The binder covered a surface of ribosomal RNA large subunit methyltransferase E, a bacterial enzyme, formed by a helix, a neighbouring strand and the loops beside them. Nonpolar side chains lay there among lysines, arginines and glycines.

Target sequence: MNKGNSRYDRHDSYYRRAKKDGYVARSIYKLEEIDDALKLVKRGDCVLDLGCAPGSWLQYVVHKVGSDKGAVVGIDLLEVALAFGKHVKIIQGDAFEIDPHELRPSHASEDATGPYFDVVLSDMAPNTTGIKSVDQDRSLALCEHALYLAVKMLKPGGNFCVKILEGGGIQNYVKIARNAFDTVKIKRPKGTRVGSMETYVVGLNLKPGIDPDTLW

Starting binder, a 94-residue minibinder: MDVYEDYDIMVAVDDDLYDVESDADVAEVDVPADAEIATVYVNDKAGKEQASGGFGPDDPDNIVFNAADGADEDALREFTEEIAERLKEMKEAN

All structures and binding outcomes here were predicted by computer, and none was measured. Each mutant was compared with the parent, the best design up to that point.

The first mutant was I37->R + G54->D. Binder I37, in the third strand, had rested on target R188 and V194, while G54, in the fourth, had grazed V194. The mutant was predicted to bind better and became the parent. R37 hydrogen-bonded to the backbone of target T192 and R193, and D54 packed on V194 and bonded to the backbone of G195. Gripping this loop by its main chain probably outweighed the like charges of R37 and target R188.

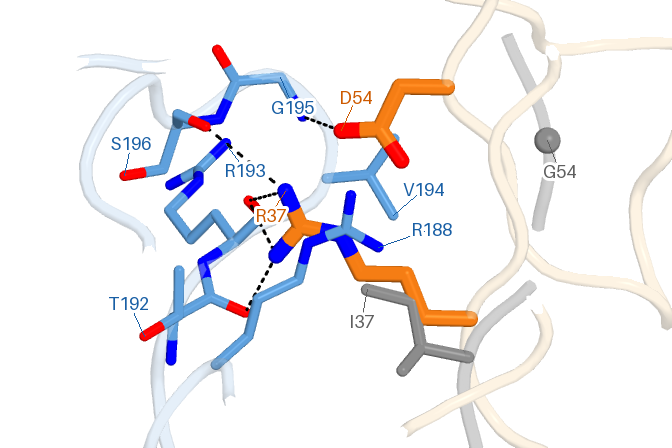
I37->R + G54->D near target R188 and T192 to S196, with old side chains gray, new ones orange and target residues blue. Throughout, dashed lines are the polar contacts of just the one model drawn; the text counts only contacts that most of the models share.

In M10->Y + Y41->D + N66->D, binder M10 had packed on target Q171 and V174, Y41 had hydrogen-bonded to E166 and R188 and lain against I170, and N66 had brushed K132. Predicted binding was far worse. The model could not place this mutant reliably, so its contacts were unknown. Trading a ring for a short acid near target E166 was one plausible cause.

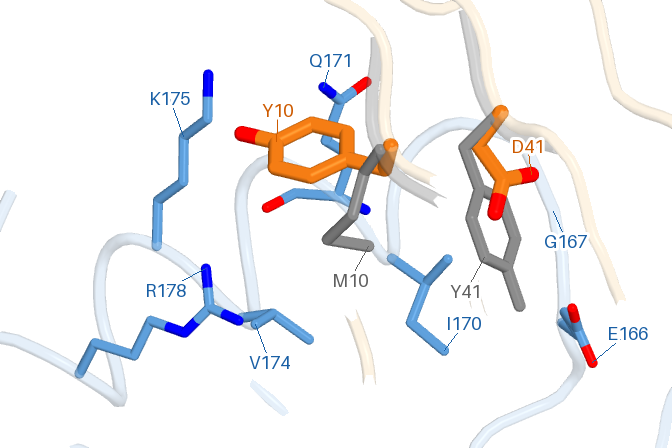
M10->Y and Y41->D, laid onto the parent's pose, near target E166, I170, Q171 and V174.

Next came A12->L + L17->F. Binder A12, in the first strand, had scarcely reached target I186, and L17, in the second, had packed on V174 and V184 to I186. This pair was predicted to bind far better and was carried forward. L12 lay against target I186 and R188, and F17 against V174, R178, K185 and I186. The larger side chains probably buried more of the nonpolar patch between the target's helix and strand, though their separate shares were unknown.

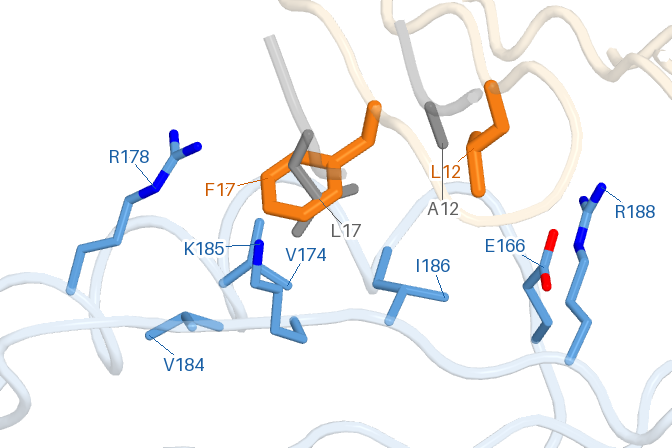
A12->L + L17->F beside target V174, R178, I186 and R188.

The mutant D15->V + K48->I altered two loop residues. Binder D15 had packed on target I186 and K187, forming a salt bridge with the lysine, and K48 had skimmed D137. The model predicted much worse binding. V15 still touched K187 and made a backbone hydrogen bond with I186, while I48 had no stable partner. The lost charge pair was a likely cost.

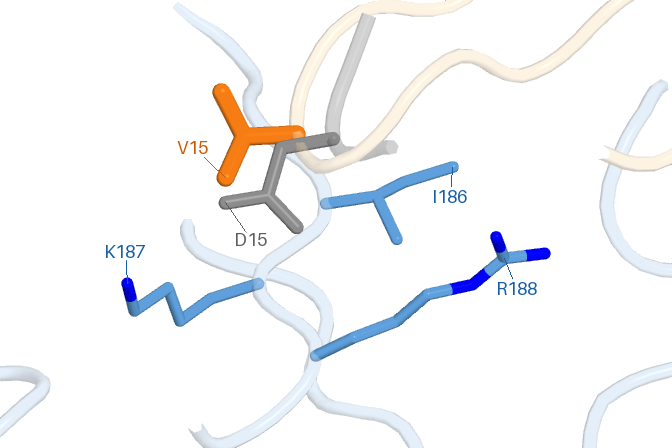
D15->V beside target I186, K187 and R188.

Before M10->T + D14->E, binder M10 had lain on target I170 and Q171, and the backbone of D14 had bonded to R188. The result was predicted to bind far worse. T10 hydrogen-bonded to Q171 but no longer covered I170, and E14 only grazed R188. Threonine was perhaps too short to replace methionine's flexible, nonpolar chain.

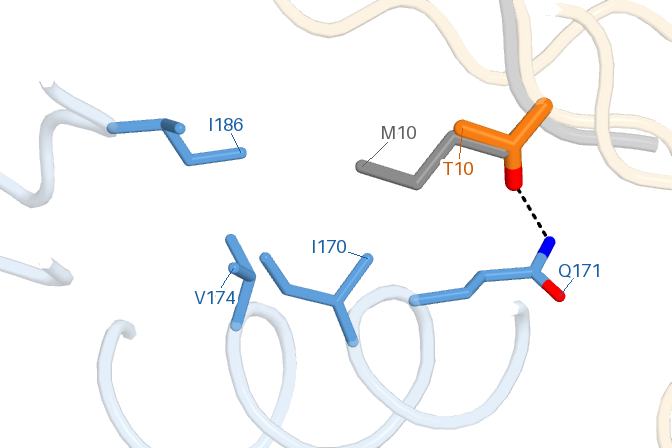
M10->T near target I170, Q171 and V174.

K48->E + E49->N changed adjacent loop positions. Binder K48 had lightly touched target D137, and E49 had packed on G168 and bonded to its backbone. Predicted binding fell steeply. E48 made no lasting contact, and N49 kept the packing without the hydrogen bond. Glycine leaves its backbone exposed, but the shorter asparagine may have been unable to reach it as glutamate did.

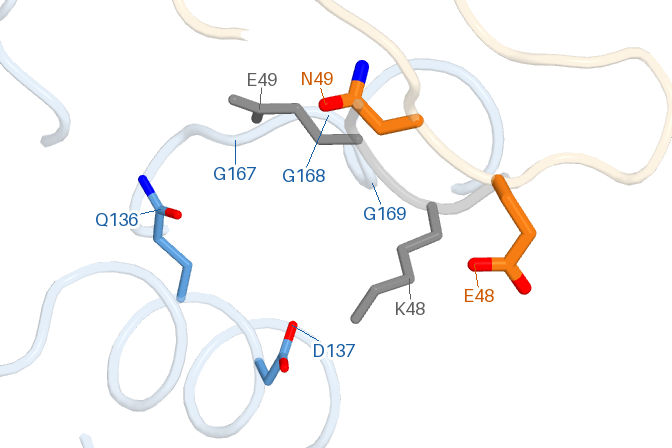
K48->E + E49->N near target D137 and G167 to G169.

E49->V + D54->L replaced the binder acids that had bonded to the backbone of target G168 and G195, respectively. The mutant was predicted to bind much worse, and the parent stayed. No trustworthy pose emerged. Neither nonpolar side chain can accept a hydrogen bond, so both anchors were presumably lost.

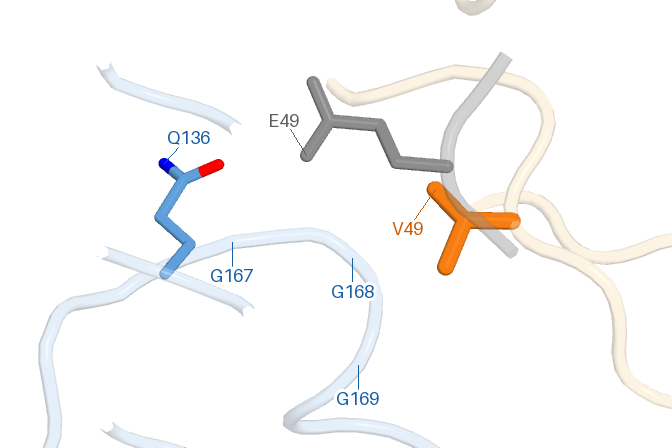
E49->V near target Q136 and G167 to G169.

In D14->W + N43->Y, binder D14 had bonded through its backbone to target R188, and N43, in the third strand, had hydrogen-bonded to G168 and Q171. Far worse binding was predicted. W14 made only glancing contact with I186 and R188, while Y43 kept the G168 bond but merely packed on Q171. The added bulk apparently did not repay the lost hydrogen bonds.

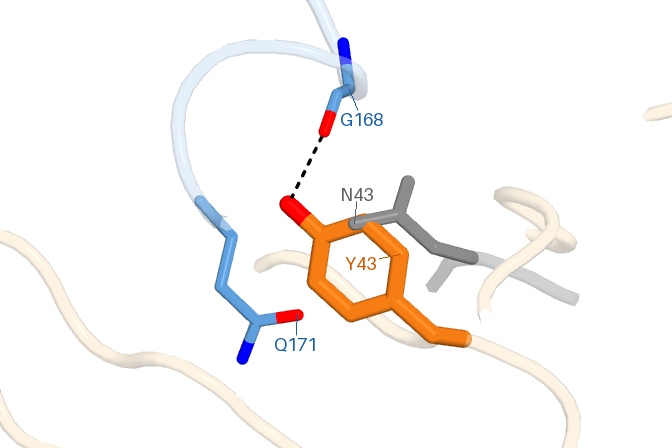
N43->Y beside target G168 and Q171.

E49->D + D54->S returned to the binder acids that had held target G168 and G195, this time keeping both positions polar. The pair was predicted to bind far worse. D49 shifted its hydrogen bond to the backbone of target G169, and S54 lost steady contact. Polarity alone seemed insufficient, with length or charge probably mattering too.

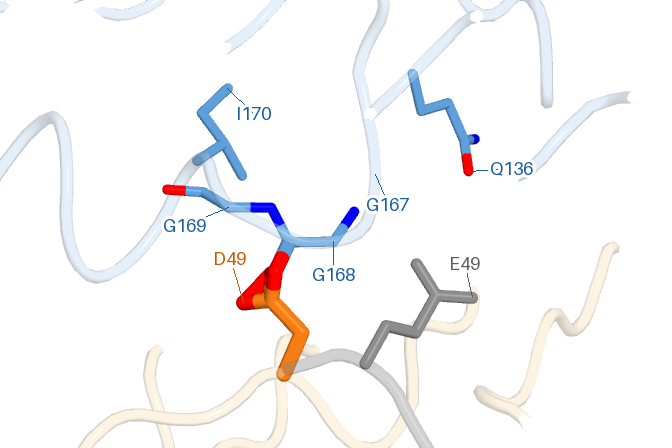
E49->D near target G168, G169 and I170.

For L12->I + E49->R, binder L12 had packed on target I186 and R188, and E49 had bonded to G168. The prediction was for much worse binding. I12 kept R188 but lost I186, perhaps because isoleucine branches closer to the backbone. R49 gave up the G168 hydrogen bond and formed a salt bridge with target D137, which did not rescue the mutant.

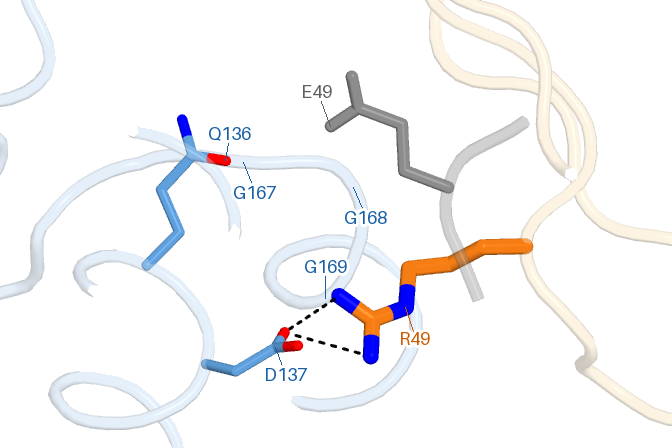
E49->R near target D137 and G168.

D15->N + N66->Q made two conservative edits. Binder D15 had paired with target K187, and N66 had barely met K132. This mutant was predicted to bind far worse. Q66 stayed marginal, while N15 kept a bond to the backbone of R188 but lost the salt bridge and the packing on I186. Since asparagine resembles aspartate in shape, this and the earlier valine suggested that the negative charge mattered.

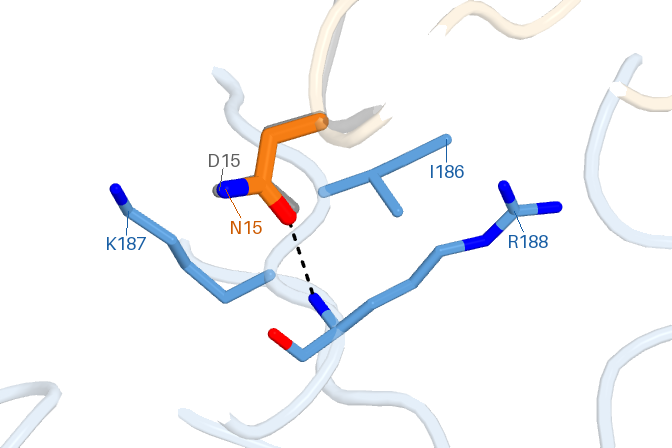
D15->N beside target I186, K187 and R188.

E5->K + R37->I restored a starting residue. Binder E5 had no steady partner, whereas R37 had packed on target R188, R193 and V194 and bonded to the backbone of S196. Predicted binding became much worse. I37 touched only V194, and K5 remained clear of the target. The loss probably reflected arginine's reach and hydrogen bonding, although K5 could have acted indirectly.

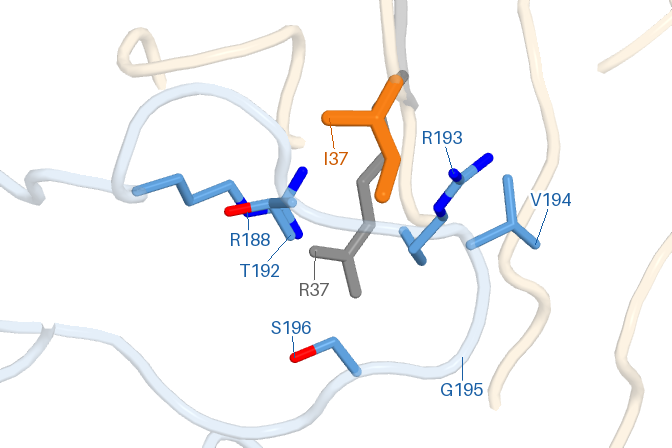
R37->I near target R188, R193, V194 and S196.

In D8->S + N43->S, binder D8 had just brushed target Q171, and N43 had linked G168 and Q171. The model expected far worse binding. Both serines hydrogen-bonded to Q171, but S43 lost G168, and the backbone bond from binder I9 to Q171 disappeared. Asparagine may have suited position 43 because, unlike serine or tyrosine, it bonded to both partners.

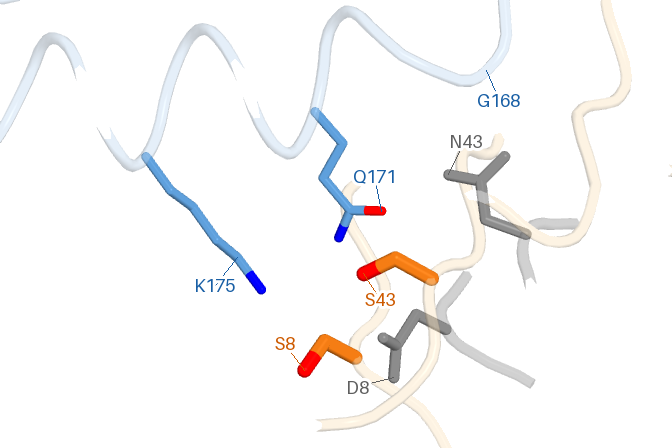
D8->S + N43->S near target G168, Q171 and K175.

F17->W + P57->A + T80->V combined interface and outlying edits. Binder F17 had packed on target V174, R178, K185 and I186, while P57, in a loop, and T80, in a helix, had no steady target contact. The mutant was predicted to bind better and replaced the parent. W17 retained those partners and added V184, and A57 and V80 stayed off the interface. The broader ring plausibly filled the patch more fully, but effects of the other edits on the fold could not be excluded.

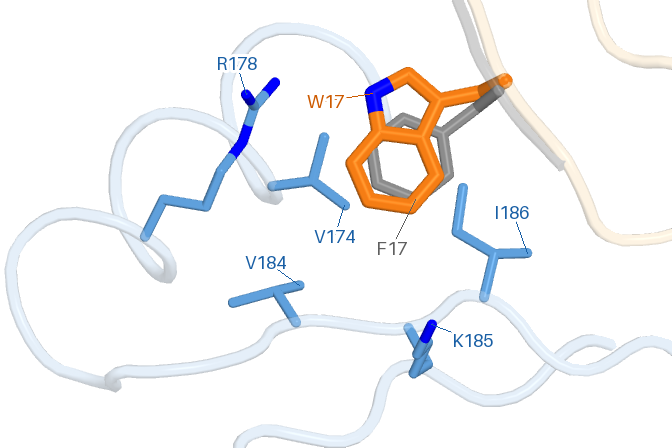
F17->W among target V174, R178, V184, K185 and I186.

I9->Y + L12->Q altered the first strand, where the backbone of binder I9 had bonded to target Q171 and L12 had packed on I186 and R188. It was predicted to bind far worse. Y9 hardly touched Q171, and Q12 gained a hydrogen bond to R188 but left I186. As with alanine and isoleucine, poor coverage of I186 was a likely weakness.

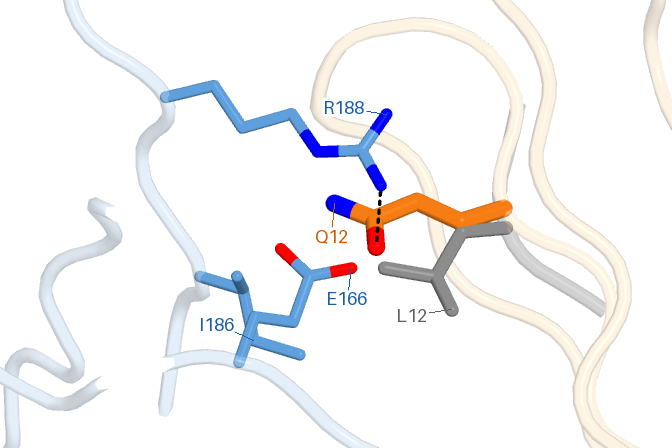
L12->Q near target E166, I186 and R188.

The best design overall carried A12->L + L17->W + I37->R + G54->D + P57->A + T80->V. It had a confidently modelled interface and was predicted to bind far better than the start.

Final binder: MDVYEDYDIMVLVDDDWYDVESDADVAEVDVPADAERATVYVNDKAGKEQASGDFGADDPDNIVFNAADGADEDALREFVEEIAERLKEMKEAN

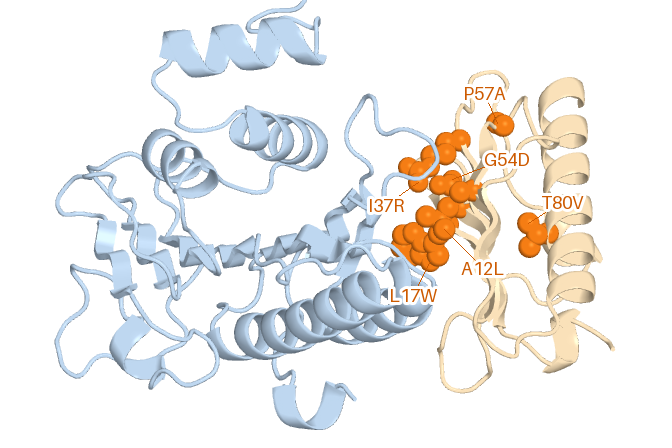
The final complex, with the target pale blue, the binder pale orange and side chains that differ from the start as orange spheres.

Although edits were always tested in combination, the predictions favored a nonpolar centre: methionine at binder position 10 on target I170, leucine at 12 on I186, and a large aromatic at 17 between V174 and the V184 to I186 strand. Around it, they favored aspartate at 15 for target K187, tyrosine at 41 by E166, and asparagine at 43 for G168 and Q171. Exposed target backbone suited glutamate at binder position 49, against G168, and arginine at 37 and aspartate at 54, along R193 to S196. The edits to avoid were those that uncovered the nonpolar patch, neutralized position 15, or changed the reach or hydrogen bonding of these polar anchors.